The target is a DinB superfamily protein from the Bacillus cereus group, possibly a single domain of it. The site is a largely helical surface where hydrophobic side chains mix with polar and charged ones, bordered by loops. The starting design is an 82-residue minibinder with three helices.

Target sequence: MNFVIDKIDGLNIEFSKIVSMMNYARFTTIQAVEGLTIEELDYLYDDEANSIGMLLYHMVAIEIYYQIHTFKDREPTDTELEHWLPGVELGNLGRQKIKGNSIDYYINTLQEVRSKTIETFQSLLLPWNKV

Starting binder: MRLSLLERAEANLEIVQALDDESDDDDDGVLPPLQYIFMAQSLAQIALLLQIENPGDPEPAREVTKISREMTKEAARRIRRR

In silico complex, binder last:
């Protein structure tokens, strides 16, 4: 099965499995939303709904929170919260802040955050026998 | 019969939950928080797919999204406890 290629370069097998499953889920997410217009991404069924755009931004915000807490070993700053809290909490704040973005914005942002997660894992989990 | 995207996302969540149950959570500084974030991501994907497949009934997606938010906060709490 090509689902897991022994391991991703610089990651052990357990991390490689988790990251591979996350990448697969990302691929299927992008497949499901590819081609949506801003109107479709912003659509709210009612005043308590989450739009598709909000859910995509939520995925970004989850991963950003993980990066800050795990890789930077701290809580988010106030500036970081201003940017990411609408994606983490959603609700009225999310509906107010997360709108008017193209599908390309969400796809590119999702891919950028994932690349940074993987890059950082590779950096942290490699032996750091600096020459 | 091939599984739908939603069925595949739900299967991934079950795998992630099984990994969390196996890993005994007290002393691993990186892997348990990653499992929680993957659970939050898997739940977010399930919510997205529920919303796309059921545009006239937002309640299932809302309930799953609530759990995704809670898992995100729980991951942060576990990291800080270390």
């Amino acid at each position: 099965m090509n689902f897991v290629i022994d391991k991703i370069d610089g990651l052990n097998i357990e991390f490689s499995k988790i990251v591979s499953m996350m990448n697969y889920a990302r691929f299927t997410t992008i497949q499901a939303v590819e081609g949506l217009t801003i109107e479709e991404l912003d659509y709210l069924y009612d005043d308590e709904a989450n739009s598709i755009g909000m859910l995509l931004y939520h995925m970004v915000a989850i991963e950003i929170y993980y990066q800050i807490h795990t890789f930077k070993d701290r809580e988010p700053t106030d500036t970081e919260l201003e940017h990411w809290l609408p994606g983490v909490e959603l609700g009225n704040l999310g509906r107010q802040k997360i709108k008017g973005n193209s599908i390309d914005y969400y796809i590119n942002t999702l891919q950028e955050v994932r690349s940074k997660t993987i890059e950082t894992f590779q950096s942290l989990l490699l032996p750091w026998n600096k020459v | 019969m091939r599984l739908s995207l939603l069925e595949r996302a739900e299967a991934n969540l079950e795998i992630v939950q099984a990994l969390d149950d196996e890993s005994d959570d007290d002393d691993d500084g990186v892997l348990p928080p990653l499992q929680y974030i993957f659970m939050a991501q898997s739940l977010a994907q399930i919510a997205l797919l529920l919303q796309i497949e059921n545009p006239g009934d937002p309640e299932p997606a809302r309930e799953v999204t609530k759990i995704s938010r809670e898992m995100t906060k729980e991951a942060a709490r576990r990291i800080r406890r270390r």

All the structures and outcomes here are computed predictions about the interface, and none has been measured. Each trial changes the binder only, building on the best design so far and being compared with it.

The first trial is R8L+F38Y+R69H. The binder's Arg8 hydrogen-bonds to the target's Tyr24, Phe38 lies against target Ile18, Met21 and Met22, and Arg69 bonds to the backbone of target Glu89. With the starting design as the baseline, the changes sharply lower predicted affinity. Both arginine hydrogen bonds disappear, and the new tyrosine keeps the methionines but loses Ile18. Its hydroxyl may suit this greasy patch poorly, though any of the three changes could be responsible.

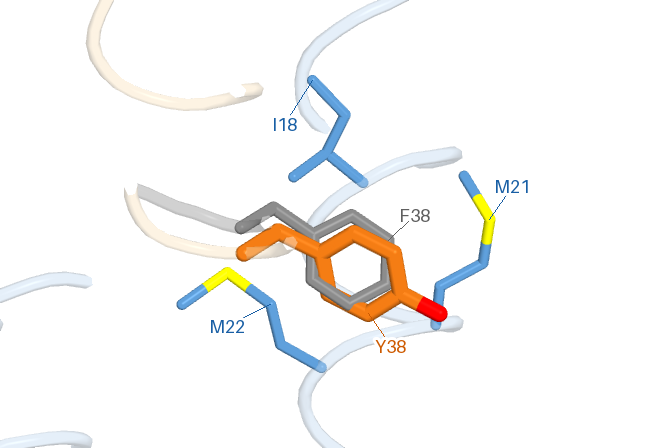
F38Y beside target Ile18, Met21 and Met22, with the old side chain in gray, the new one in orange and the target's residues in blue. Only one of the repeated predictions is pictured each time, with dashes for its possible hydrogen bonds; some don't hold up in repeat predictions, and the text doesn't count them.

Next comes L34S+A47S+L48N, all in the binder's second helix. Leu34 touches the target's Phe15, Ile18, Tyr66 and Phe121, Ala47 meets target Leu55, and Leu48 sits among target Val33, Ile52, Leu55 and Met59. This is predicted to be a far worse binder. It cannot be placed on the target with any confidence, plausibly because polar side chains now face two hydrophobic patches at once.

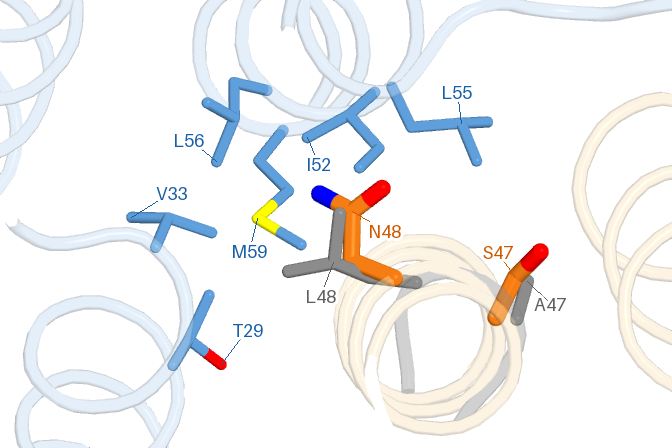
L48N and A47S, with target Val33, Ile52, Leu55 and Met59.

In Q35R+I37F+T72V, the outgoing Gln35 only grazes the target's Ile18, while Ile37 touches target Ile62 and Tyr66, and Thr72 touches target Ile62 and Tyr65. The variant is expected to bind about as strongly. The phenylalanine picks up Tyr65 as the valine lets it go, the arginine finds no steady partner, and binder Lys73 loses its salt bridge to target Glu89. Small gains and losses may cancel.

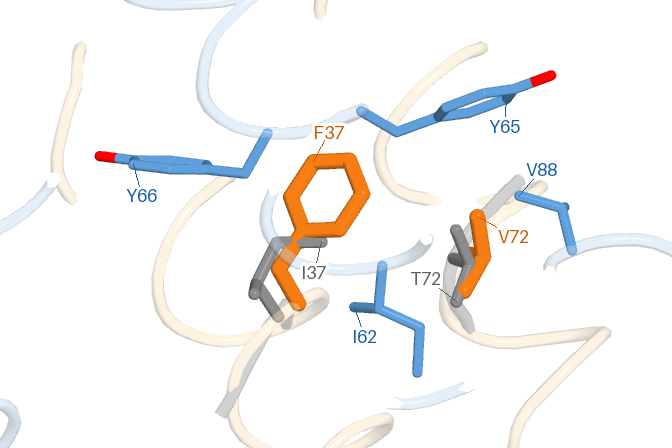
I37F and T72V near target Ile62, Tyr65 and Tyr66.

I37Y+Q45S+L48F revisits the binder's Ile37 and Leu48, both in hydrophobic surroundings. It also replaces Gln45, which hydrogen-bonds to the target's Thr28, Thr29 and Ala25 backbone. Judged against the starting design, it confers greatly diminished binding in the prediction. Both aromatic rings reach additional target residues, but the serine makes none of the glutamine's hydrogen bonds and the whole binder shifts. Extra contacts may be worth little if the helix has to move to make room.

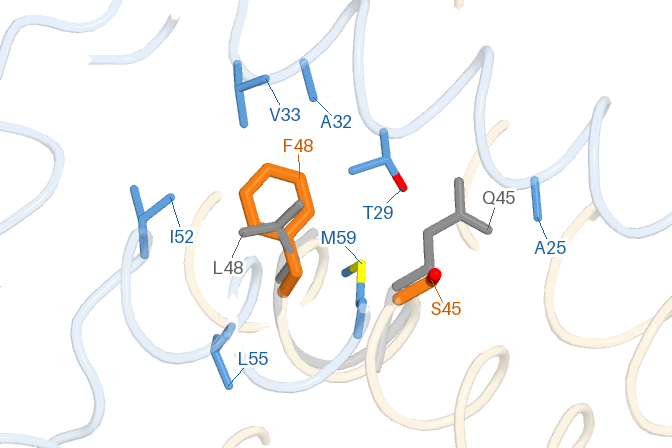
L48F and Q45S, with target Ala25, Thr29, Val33, Ile52 and Leu55.

A40R+Q45Y+R62H alters that same glutamine, along with Ala40, which rests against the target's Ile62, and Arg62, which forms a salt bridge with target Asp46. Predicted binding deteriorates severely, and no reliable bound arrangement emerges. Crowding from two much larger side chains is a plausible cause, as is the loss of the salt bridge.

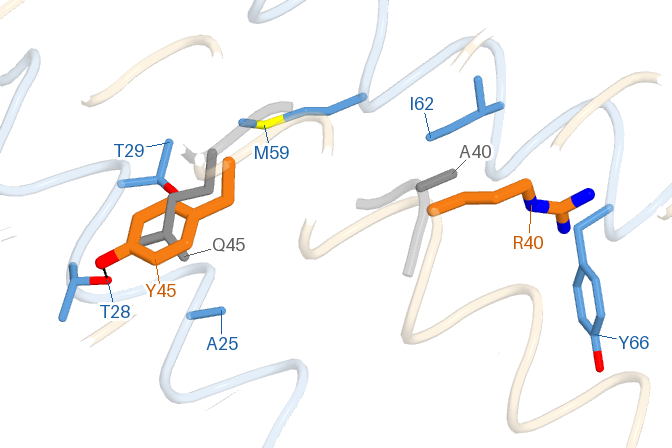
Q45Y and A40R, with target Ala25, Thr28, Thr29 and Ile62.

L48V+I52W+I79N shortens the binder's Leu48 in its hydrophobic patch, enlarges its Ile52 beside target Ala32, and puts a polar group in place of Ile79, which touches target His69 and Thr70. Following these changes, the binder is expected to bind far more weakly. The tryptophan and asparagine each gain a hydrogen bond to the target's backbone, but the valine no longer reaches target Val33, Ile52 or Met59. The new bonds may not repay the lost packing.

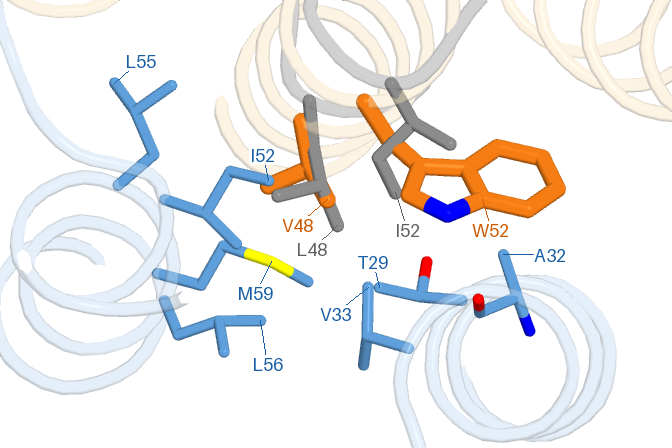
L48V and I52W among target Ala32, Val33, Ile52, Leu55 and Met59.

A76I is a single change in the binder's third helix, where alanine touches the target's His69. Against the starting design, it raises predicted affinity. Isoleucine meets the same histidine, presumably covering it more fully. Contacts also rearrange elsewhere, with binder Val30, Leu31 and Gln35 gaining some while Phe38, Ala40 and Leu48 lose some, so the benefit may not be purely local. A76I is carried forward.

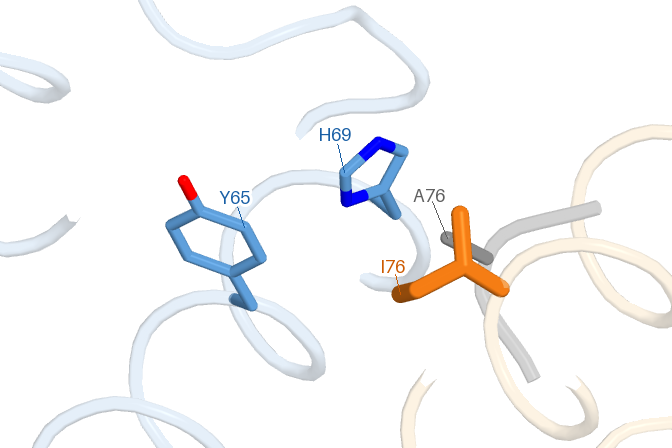
A76I next to target Tyr65 and His69.

Q45N trims one methylene from the binder glutamine that bonds to the target's Ala25, Thr28 and Thr29. This is predicted to be a neutral change. Asparagine gives up the Ala25 backbone but keeps both threonine hydrogen bonds and touches target Met59, which suggests that a shorter amide can do the job. The best design so far keeps its glutamine.

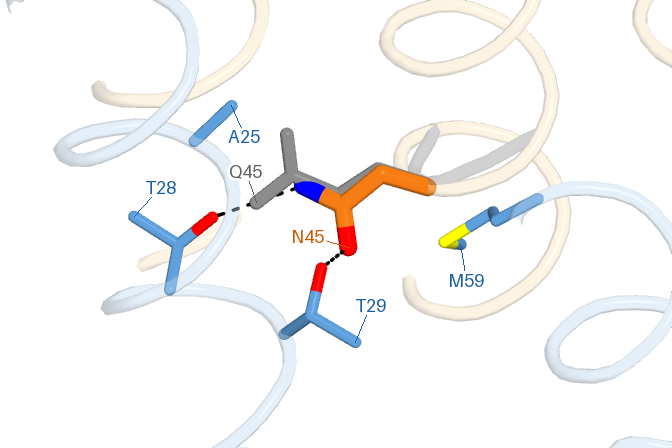
Q45N with target Ala25, Thr28, Thr29 and Met59.

In P33I+L34I+R69S, the original Pro33 just brushes the target's Tyr66. Leu34 at this stage lies among target Ile18, Met22, Tyr66 and Phe121, and Arg69 bonds to the backbone of target Glu89. The variant is predicted to bind much less strongly. Ile33 gains contact with Tyr66 and target Thr70, but Ile34 trades Met22 and Tyr66 for target Phe15, and the serine has no steady partner. Isoleucine branches closer to the backbone than leucine and may fit worse, although removing the proline or arginine could matter too.

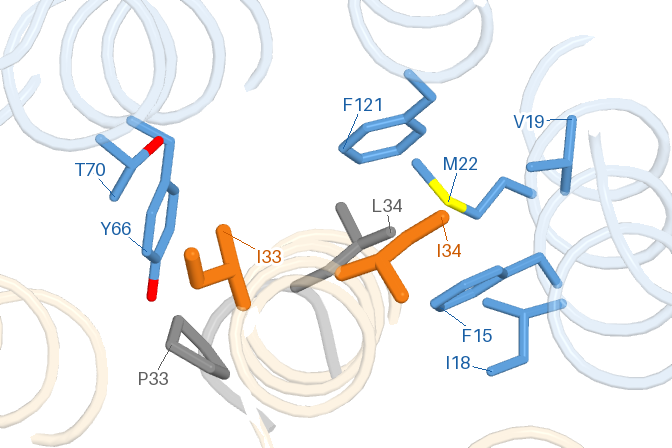
L34I and P33I, with target Phe15, Ile18, Met22, Tyr66 and Phe121.

N12F replaces an asparagine in the binder's first helix that hydrogen-bonds to the backbone of target Met21. Judged against the best design so far, it makes little difference to modelled binding. The ring lies against target Met21 and Tyr24, apparently an even exchange for the hydrogen bond, and the change is not kept.

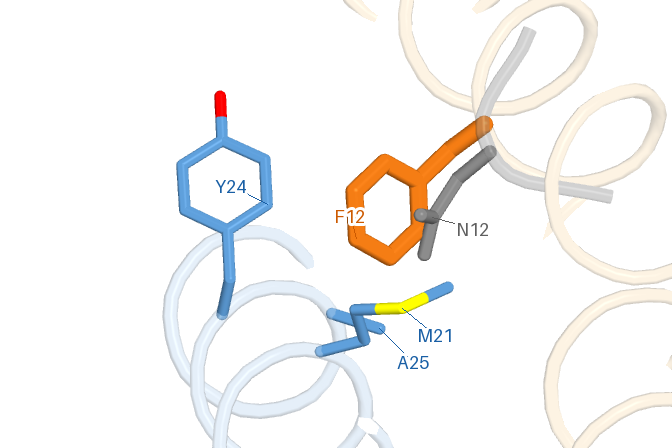
N12F beside target Met21, Tyr24 and Ala25.

L49I+Q51F+P58A involves Leu49, which hardly reaches the target's Ala32, Gln51, which bonds to the backbone of target Asn50, and Pro58, which rests on target Tyr45. Predicted binding remains comparable. The phenylalanine settles against target Tyr43, Tyr45 and Ile52, the alanine still meets Tyr45, and Ile49 stays marginal. Position 51 seems able to swap a hydrogen bond for hydrophobic contact, but this set is left behind.

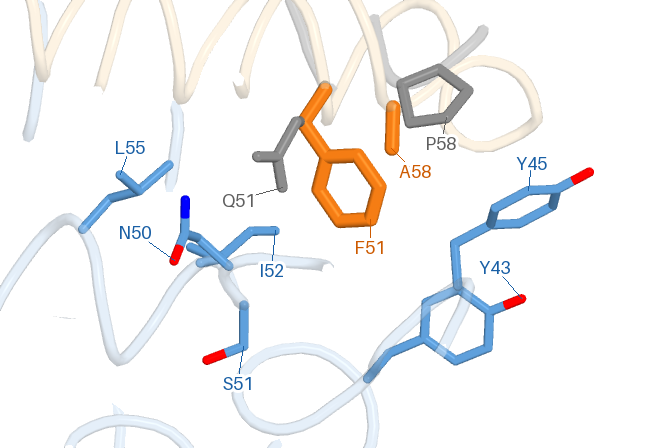
Q51F and P58A near target Tyr43, Tyr45, Asn50 and Ile52.

L5F enlarges a first-helix leucine that touches the target's Thr28 and Ala32. Following this change, the binder is expected to bind about as strongly as before. The ring adds target Gln31, while binder Gln45 loses its hydrogen bond to Thr28, perhaps offsetting the gain. Leucine stays.

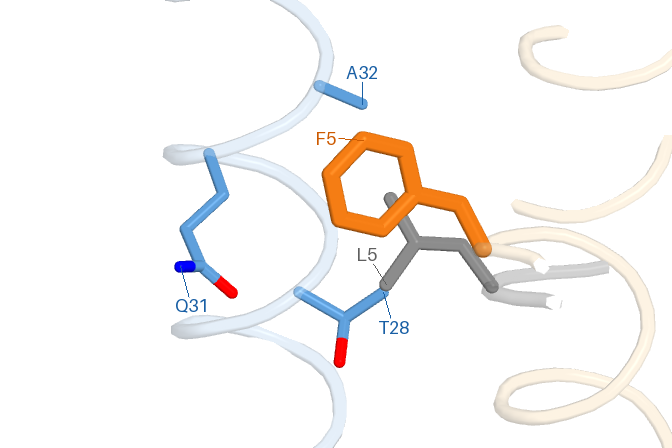
L5F with target Thr28, Gln31 and Ala32.

A11R+Q51I+R69L replaces Ala11, which has no steady target contact, and Gln51 and Arg69, which bond to the backbone of target Asn50 and Glu89 respectively. With the best design so far as the baseline, the set raises predicted affinity. The new Ile51 touches the target's Ile52, Leu69 lies against Glu89, and Arg11 makes no lasting contact. Hydrophobic packing seems to make up for both lost hydrogen bonds, though no single change can be credited. All three are carried forward.

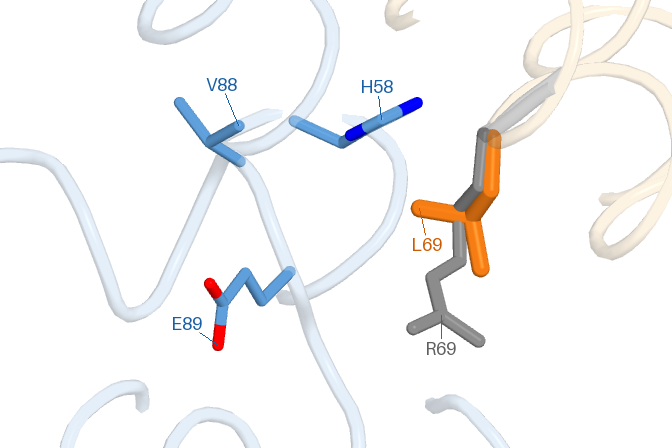
R69L near target His58, Val88 and Glu89.

Next is Q35M+Q41E+L49Q. The binder's Gln35 touches target Ile18, and Leu49 skims target Ala32. Gln41 lies against target Met59 and Ile62, hydrogen-bonding to the Met59 backbone and to target Glu63 and Arg114. The result is expected to be a far worse binder. The glutamate forms salt bridges with target Arg26 and Arg114, but sits close to the like charge of Glu63. Met35 and Gln49 make much the same contacts as their predecessors, and the contacts alone do not identify the cause.

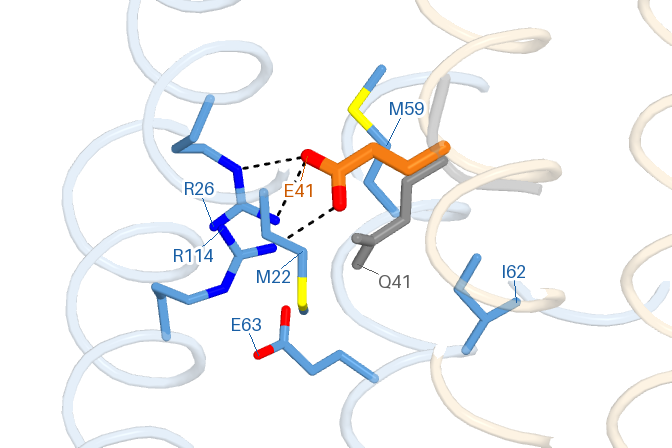
Q41E among target Arg26, Met59, Glu63 and Arg114.

Q45Y now appears by itself, replacing the binder glutamine that bonds to target Ala25, Thr28 and Thr29. The variant is predicted to bind less strongly. Tyrosine bonds to both the side chain and backbone of Thr28 but loses the bonds to Ala25 and Thr29. Since asparagine did without Ala25 at no evident cost, the likelier problems are the ring's bulk or the missing Thr29 bond.

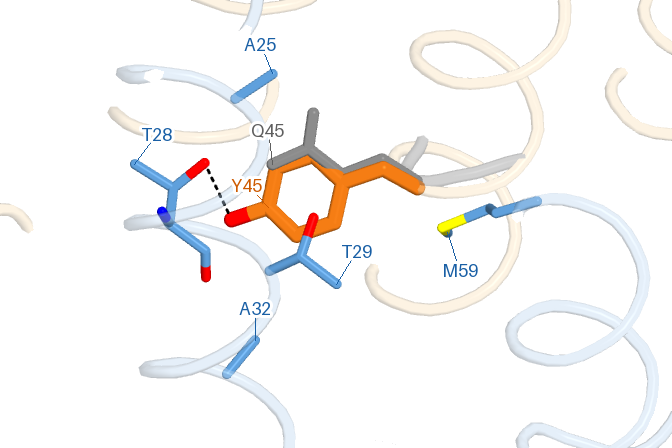
Q45Y with target Ala25, Thr28, Thr29 and Ala32.

I37L+Q45N+I79L makes conservative swaps at Ile37, which touches the target's Ile62 and Tyr66, Gln45, with its threonine and backbone bonds, and Ile79, which now touches target Tyr66 and His69. Judged against the best design so far, predicted binding is essentially unchanged. Both leucines keep the old contacts, Leu37 adds target Glu63, and asparagine again bonds to both threonines. Similar chemistry seems to give a similar fit, and the set is not kept.

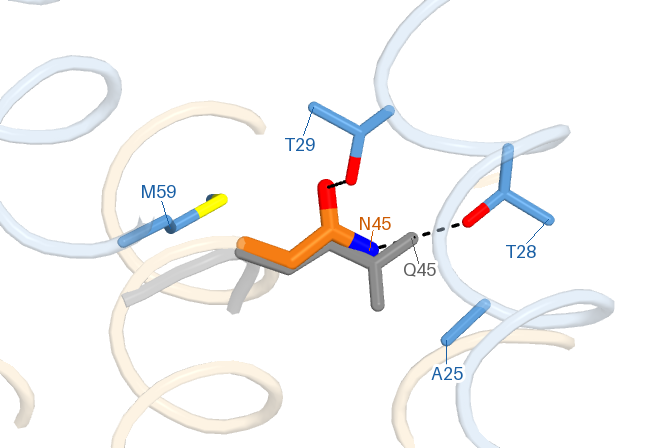
Q45N beside target Thr28, Thr29 and Met59.

I15L alters a first-helix isoleucine that rests against the target's Met21. Modelled binding remains comparable. Leucine only just reaches the methionine, which suggests this contact contributes little. Isoleucine stays.

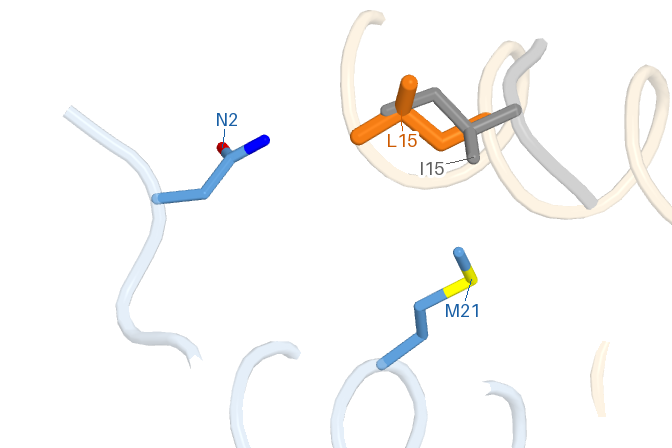
I15L near target Asn2 and Met21.

S23V+I37L+Q41E combines a loop serine that has no steady target contact with Ile37, beside target Ile62 and Tyr66, and Gln41, bonded to target Met59, Glu63 and Arg114. Following these changes, the binder is predicted to bind more strongly, and all three are kept. Glu41 again pairs with target Arg26 and Arg114 despite the nearby Glu63, Leu37 adds contact with Glu63, and Val23 stays unengaged. Binder Pro55 also gains a backbone hydrogen bond to target Tyr43. The salt bridges are a tempting explanation, but they also formed in Q35M+Q41E+L49Q, which fared far worse, so the accompanying changes evidently matter.

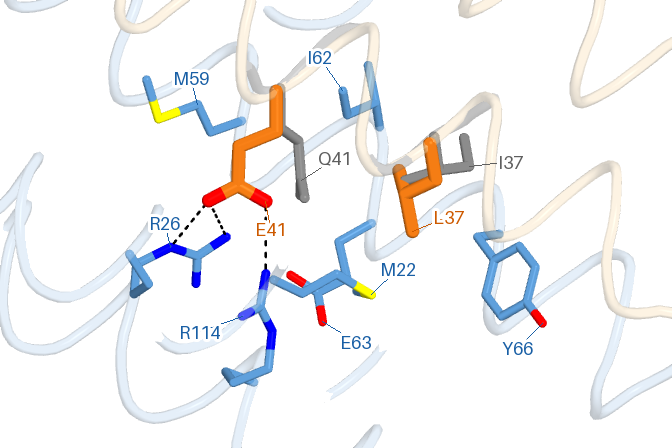
Q41E and I37L, with target Arg26, Ile62, Glu63, Tyr66 and Arg114.

That design is the overall best, carrying A11R+S23V+I37L+Q41E+Q51I+R69L+A76I. Its interface is modelled with confidence, and it is predicted to bind far better than the starting design.

Final binder: MRLSLLERAERNLEIVQALDDEVDDDDDGVLPPLQYLFMAESLAQIALLLIIENPGDPEPAREVTKISLEMTKEAIRRIRRR

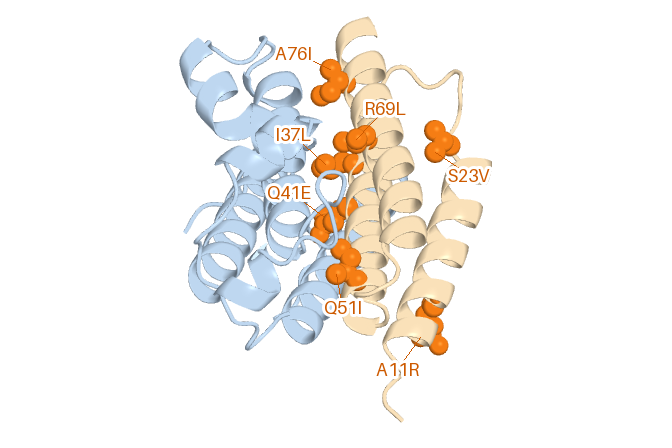
The whole final complex, with the target in pale blue, the binder in pale orange and the side chains that differ from the start as orange spheres.

For this target, the predictions favor a binder whose second helix carries most of the interface with well-fitted hydrophobic side chains. Leu34 and Phe38 cover the patch around target Ile18 and Met22, Leu37 meets target Ile62 and Tyr66, and Leu48 sits among target Val33, Ile52 and Leu55. Between them, position 45 favors glutamine or asparagine, able to bond to target Thr28 and Thr29. Glutamate at 41 can pair with target Arg26 and Arg114, though its value depends on the changes around it.

Further out, the predictions favor isoleucine over alanine at binder position 76, against target His69, the one gain traced to a single change. Hydrophobic residues at 51 and 69 improved the design as part of a set, and the best design retains aliphatic packing at 79 and the salt bridge from Arg62 to target Asp46. Single substitutions in the first helix made little difference.

The clearest thing to avoid is tyrosine at binder position 45. Making positions 34 or 48 polar, reshaping those leucines, or putting a bulky residue at 40 also looks risky, although each was tested only alongside other changes.